# Shaping a nanobody against a RelE/ParE family toxin

The target is a RelE/ParE family toxin from a type II toxin-antitoxin system of Jiella, or possibly one domain of that protein.

Target sequence: MKRIVWETKALREFDEALSYLAARNEQAALALEKRISDAIALLARNSIGRPTRSAGVRQKLVLRTSYCVHYRIVGSDLVVLDVRHQRRKDPVEGS

Starting nanobody (VHH), 123 residues: QVQLVESGGGLVQAGGSLRLSCAASGRTIDTYVMAWFRQAPGKEREFVAAVRPLGKAYYADSVKGRFTISRDNAKNTVFLQMNSLKPEDTAVYYCAAVDFGRYFYDPSNYDYWGQGTQVTVSS

Co-folded model of the target and the binder:
Amino acid sequence: MKRIVWETKALREFDEALSYLAARNEQAALALEKRISDAIALLARNSIGRPTRSAGVRQKLVLRTSYCVHYRIVGSDLVVLDVRHQRRKDPVEGS
Amino acid sequence: QVQLVESGGGLVQAGGSLRLSCAASGRTIDTYVMAWFRQAPGKEREFVAAVRPLGKAYYADSVKGRFTISRDNAKNTVFLQMNSLKPEDTAVYYCAAVDFGRYFYDPSNYDYWGQGTQVTVSS
């Protein structure tokens, strides 16, 4: 199982997004955090994300959340590059 | 490596308050979820509270409204303010750290643990 490492920007942006959502709907924020956390843990056991146009960058749509995780495998680390809301029908670019 | 040292435990009467501190060293805690767990004799270690890097806190139902976790990243320190203490809060309290983005309710996911501090609440 790989060690999960967050890039500073990704950590800050997702932590801020969770706090923003929690101010409006705490149960929704808790559910989102749990689903993203569970998905990243599964990726750390088995990288099932899809490749992207950026070399080495993989993506995983987290079911029931409309969020996409962008990550890279670096040795024994799973590096989280971005976690953001996927706009409806918009492609995930370069991530 | 992160070293965690708890302090502030002791004996207190029911209804009283205690403030636990967890001093971290070796590495800054700014990217960790920091948590408190507790273990009463004959019981499994159980989740008490956690706080994300930017300050969002989570609590076990049994302590919600009575306990407050906080962090001071500049001082590399985590606190647990325990109010309205009950005899069932009697336990050894452990500070722990896990990487952000991991399931923080499960003690088996935590890489770093303190030695624990005893809290005893008398009736």

The site on the target includes M1 in a loop, a strand carrying R3, I4 and W6, and helical residues from L11 to S19 and from E26 to A41. It mixes hydrophobic side chains with charged and polar ones.

Residues are numbered sequentially along each chain, without an antibody numbering scheme. All structures here are predictions, and every change in binding is calculated from them rather than measured. Each round applies substitutions to the baseline, the best design so far, and compares the result with it.

## 1. Y58→V and R102→M

Combining Y58→V in CDR2 with R102→M in CDR3 gives a design that ranks lower than the start. The pair removes an aromatic ring and a positive charge. Neither design can be placed reliably on the target, so contacts cannot explain the result, and neither substitution can be blamed alone.

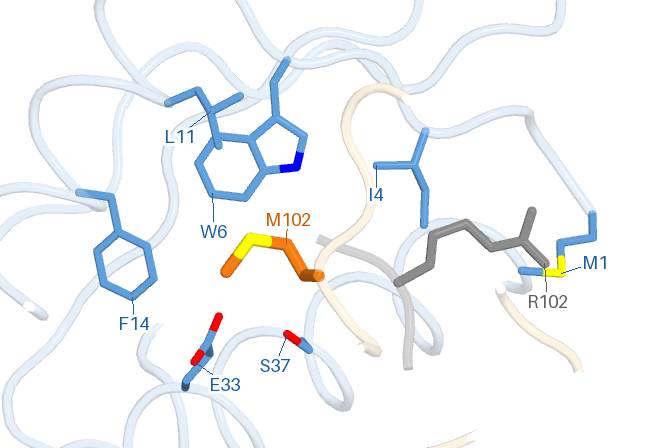
Binder R102→M, with the old side chain in gray, the new one in orange, and target residues including I4, W6, F14 and E33 in blue. The close-ups each come from a single predicted structure, whose polar contacts are dashed; only those that persist from model to model count as bonds in the text.

## 2. G101→V

G101→V in CDR3 is disfavored by the calculation. Valine adds branched bulk and restricts the backbone, which may not suit this loop, but the binding geometry is too uncertain to tell.

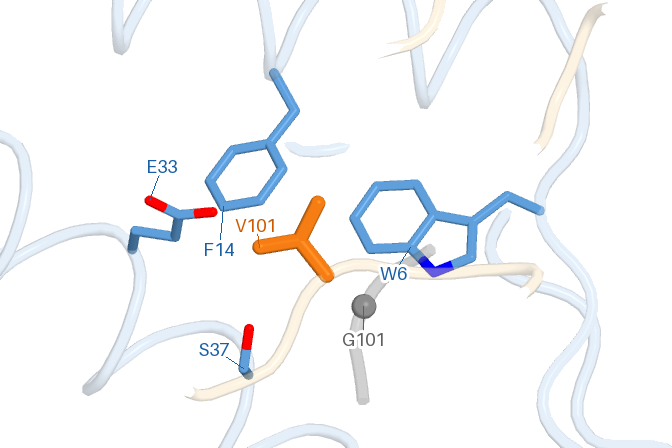
Binder G101→V with target W6, F14, E33 and S37.

## 3. P53→A

With P53→A in CDR2, predicted binding is weaker. Losing the proline ring could loosen the loop, although there is no dependable complex against which to check that idea.

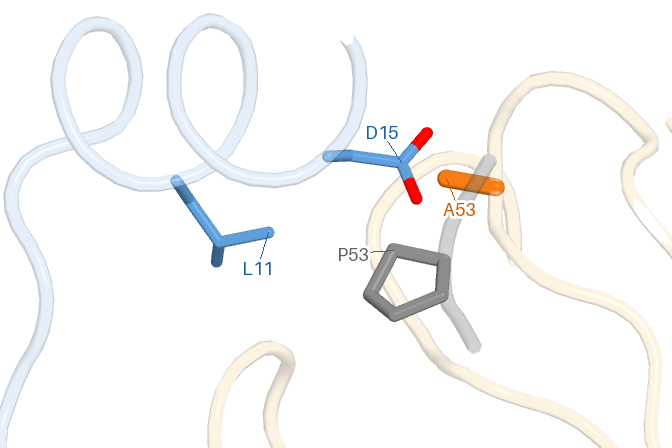
Binder P53→A with target L11 and D15.

## 4. Y58→R

Y58→R leaves the ranking about where it was. A flexible cation in place of the aromatic ring does not settle the nanobody's orientation, and the substitution is dropped.

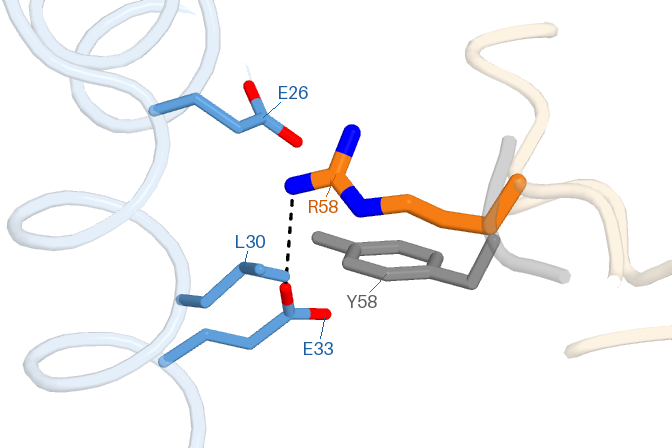
Binder Y58→R with target E26, L30 and E33.

## 5. V33→T and K56→R

The calculation is largely indifferent to V33→T in CDR1 together with K56→R in CDR2. Both are conservative, since threonine keeps valine's branched shape and arginine keeps lysine's charge. The interface remains uncertain, and neither is adopted in this round.

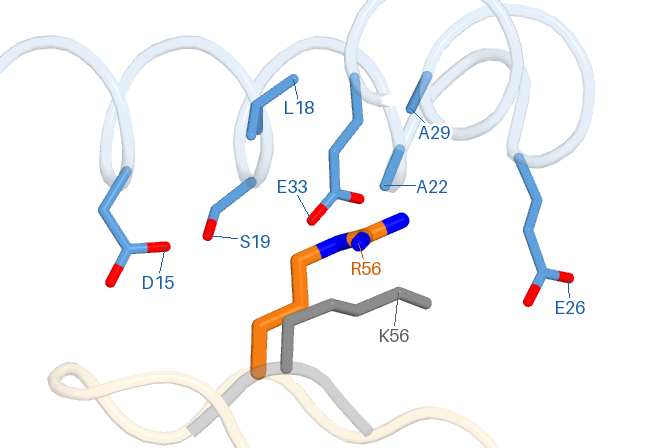
Binder K56→R with target residues including D15, L18, S19 and E33.

## 6. F100→D

F100→D in CDR3 makes a poorer predicted binder. Aspartate is much harder to bury than a phenyl ring, which may matter, but no trustworthy contacts are available. The starting design is still the baseline.

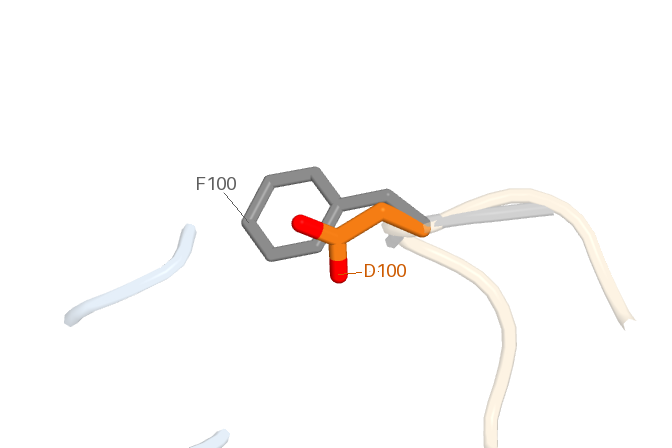
Binder F100→D, with the old binder overlaid on the new pose and no target residue near enough to draw.

## 7. K56→R and Y58→T

Pairing K56→R with Y58→T ranks far higher, and both substitutions enter the baseline. The nanobody now takes a well-defined position. Its R56 forms salt bridges with target D15 and E33, lies against target L18 and S19, and hydrogen-bonds to that serine. Arginine suits such a spot because its broad guanidinium group can serve several polar partners while its aliphatic stem covers nonpolar surface.

Binder T58 only grazes target L30, so it is tempting to credit the arginine. Yet K56→R brings no gain in round 5, where Y58 is present. A smaller residue at 58 may let R56 reach its partners, but the gain can be assigned only to the pair.

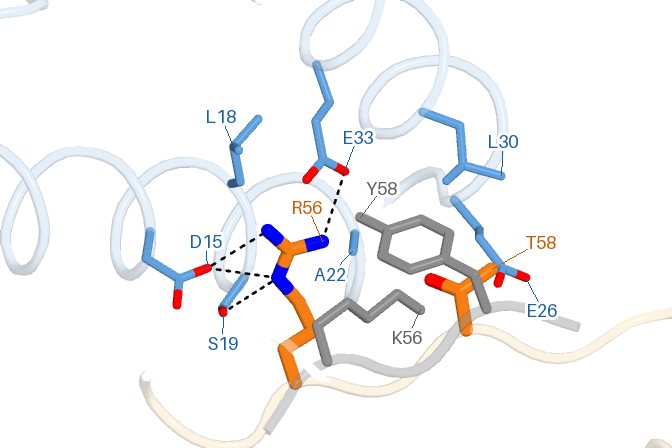
Binder K56→R and Y58→T with target residues including D15, L18, S19, L30 and E33.

## 8. G101→S

G101→S is strongly disfavored by the calculation. The glycine backbone hydrogen-bonds to target S37, whereas serine merely brushes target W6 and E33. Its neighbors suffer too: binder D99 loses its salt bridge to target R3, and binder F100 loses its backbone hydrogen bond to target W6 and its packing against target D15. Even a small side chain here appears to shift CDR3.

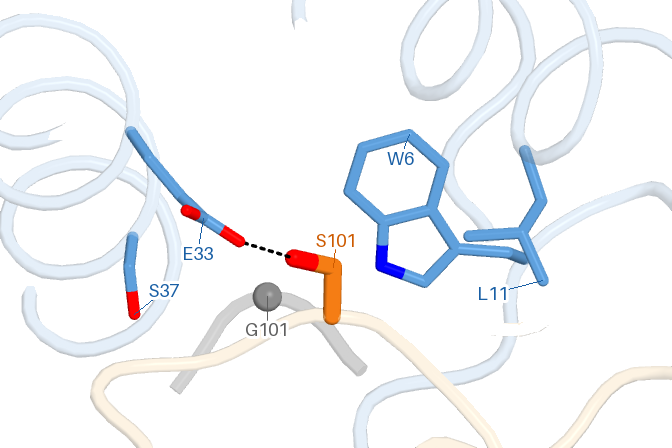
Binder G101→S with target W6, L11, E33 and S37.

## 9. F104→S

Predicted binding is weaker after F104→S in CDR3. The phenyl ring rests against target E33, while serine makes no lasting contact. Binder Y103 switches from target K34 to E33, and the salt bridge from binder D99 to target R3 disappears. The ring probably helps position the loop as well as covering the helix.

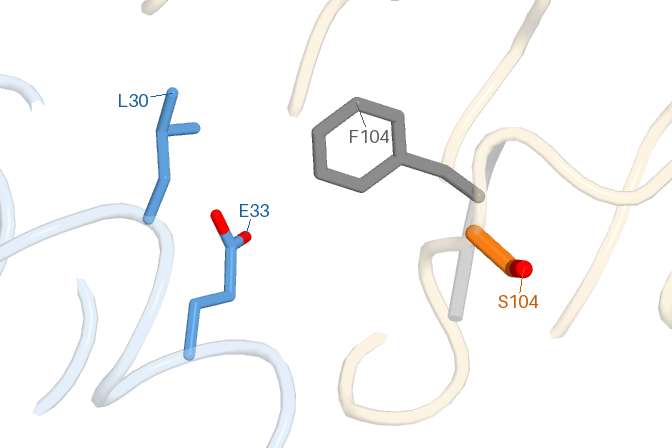
Binder F104→S with target L30 and E33.

## 10. R27→E

R27→E in CDR1 ranks about level with the baseline and is not retained. Binder R27 sits near target R3, another positive charge, and glutamate turns that pairing into a salt bridge. Perhaps water screens these charges enough that neither interaction counts for much. An attractive new contact need not improve a design.

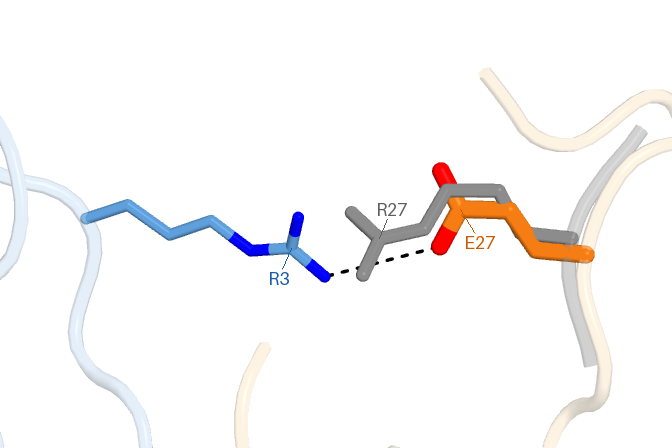
Binder R27→E with target R3.

## 11. G101→I and Y103→I

Together, G101→I and Y103→I in CDR3 yield a much poorer predicted binder. In the baseline, G101 hydrogen-bonds to target S37 and Y103 leans on target K34, but the variant has no reliable placement at all. The earlier substitutions at 101 make that isoleucine a suspect, although this round cannot separate the two effects.

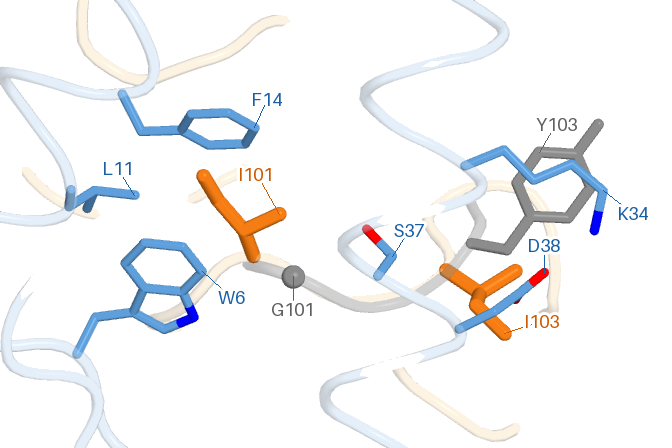
Binder G101→I and Y103→I with target residues including W6, K34, S37 and D38.

## 12. Y103→W

The calculation strongly favors Y103→W, which joins the baseline. Where tyrosine meets only target K34, tryptophan spreads across target L30, E33 and K34. Its larger ring system probably covers the leucine and the aliphatic parts of the charged side chains more fully. A backbone hydrogen bond from binder L54 to target D15 is lost, apparently at an affordable cost.

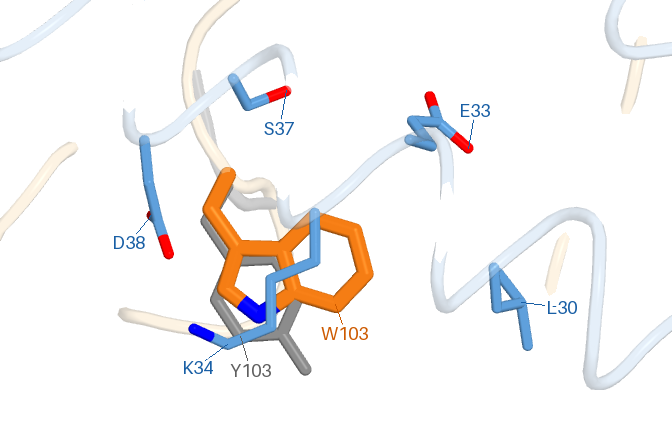
Binder Y103→W with target L30, E33, K34, S37 and D38.

## 13. W103→H

W103→H ranks far lower, so tryptophan stays. Histidine keeps the contact with target K34 but gives up L30 and E33. Binder D99 also loses its polar links to target R3 and I4, and binder R102 leaves target M1. Comparing histidine, tyrosine and tryptophan suggests that the breadth of the ring matters here.

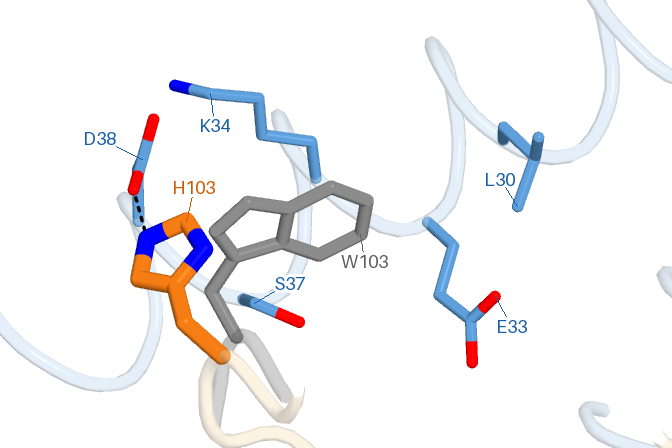
Binder W103→H with target L30, E33, K34, S37 and D38.

## 14. D99→L

D99→L in CDR3 weakens predicted binding. Aspartate forms a salt bridge with target R3, hydrogen-bonds to the backbone of target I4, and fits against that residue. Leucine has a similar shape but can make neither polar interaction, and it only skims I4. Binder R102 also loses its packing against target I4.

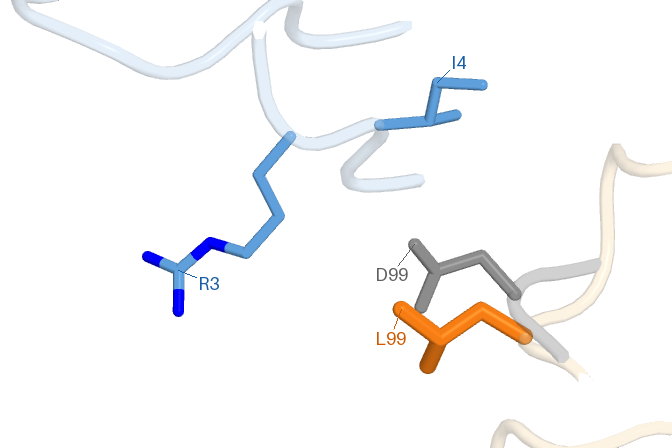
Binder D99→L with target R3 and I4.

## 15. D99→W

The D99→W variant ranks lower than the baseline. Tryptophan lies against target R3, and binder L54 regains its backbone hydrogen bond to target D15, but the aspartate's polar links are gone. With both hydrophobic replacements disfavored, this position seems to depend on charge and hydrogen bonding more than on size.

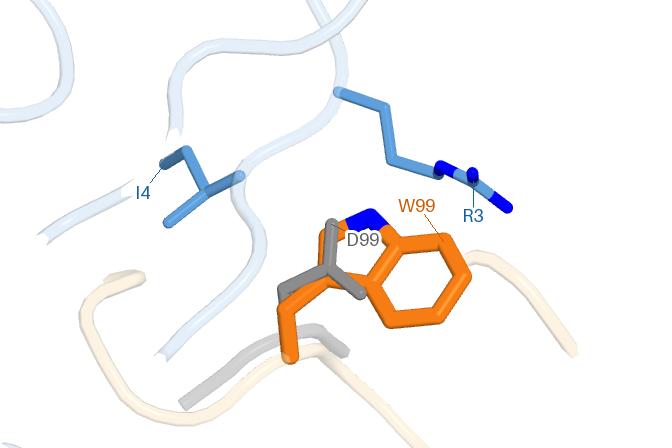
Binder D99→W with target R3 and I4.

## 16. G101→Q

Predicted binding is much weaker with G101→Q. In the current baseline, glycine makes only glancing contact with target I4, W6, S37 and I40. Glutamine looks better locally, packing against target W6 and hydrogen-bonding through its backbone to target S37.

However, the hydrogen bonds from binder D99 to target I4 and from binder F100 to target W6 vanish, as does the contact of binder R102 with target M1. Making room for a side chain likely pulls the loop out of register with the target strand.

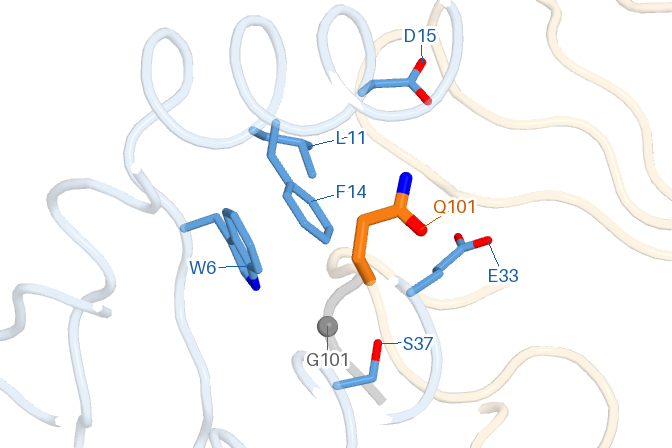
Binder G101→Q with target residues including W6, F14, E33 and S37.

## 17. V33→T

On its own, V33→T in CDR1 gives a better predicted binder and is carried forward. Neither residue touches the target consistently, so contacts do not explain the gain, though an indirect effect on nearby loops is possible. The same substitution is part of a neutral pair in round 5, which suggests that its value depends on the surrounding sequence.

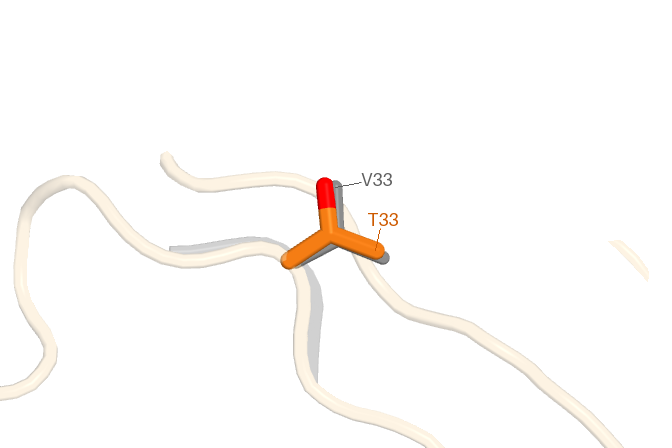
Binder V33→T, with no target residue near enough to draw.

## The resulting design

The best design carries V33→T, K56→R, Y58→T and Y103→W. It ranks far higher than the start, and its interface is predicted with confidence.

Final sequence: QVQLVESGGGLVQAGGSLRLSCAASGRTIDTYTMAWFRQAPGKEREFVAAVRPLGRATYADSVKGRFTISRDNAKNTVFLQMNSLKPEDTAVYYCAAVDFGRWFYDPSNYDYWGQGTQVTVSS

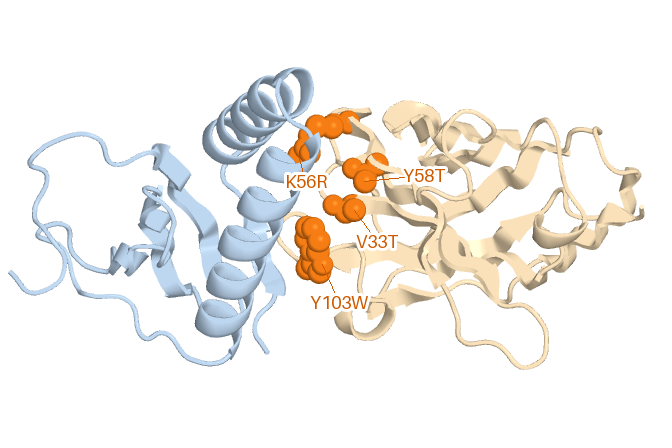
The whole final complex, with the target in pale blue, the binder in pale orange, and side chains that differ from the start as orange spheres.

## What this target wants from a binder

Along the target strand, the predictions favor keeping CDR3 residues 99 to 102 intact. Binder D99 offers a carboxylate to target R3 and the I4 backbone. Binder F100 hydrogen-bonds through its backbone to target W6 and sets its ring against target W6, L11 and F14. Binder G101 bonds to target S37, and binder R102, never varied alone, lies against target M1 and I4.

On the helices, they favor large aromatics at binder positions 103 and 104, especially tryptophan at 103, over the patch formed by target L30, E33 and K34. In CDR2 they favor arginine at 56, bridging target D15 and E33, paired with threonine at 58. Threonine at binder position 33 helps in this setting without steady contact.

Binder P53 and L54 add packing around target L11. Binder R52 and framework K64 form salt bridges with target E33 and E26 respectively, though their importance is untested.

The predictions argue most firmly against a side chain at binder position 101. They also disfavor hydrophobic replacements at 99, smaller residues at 103 or 104 and, on evidence from the starting design alone, aspartate at 100 or alanine at 53.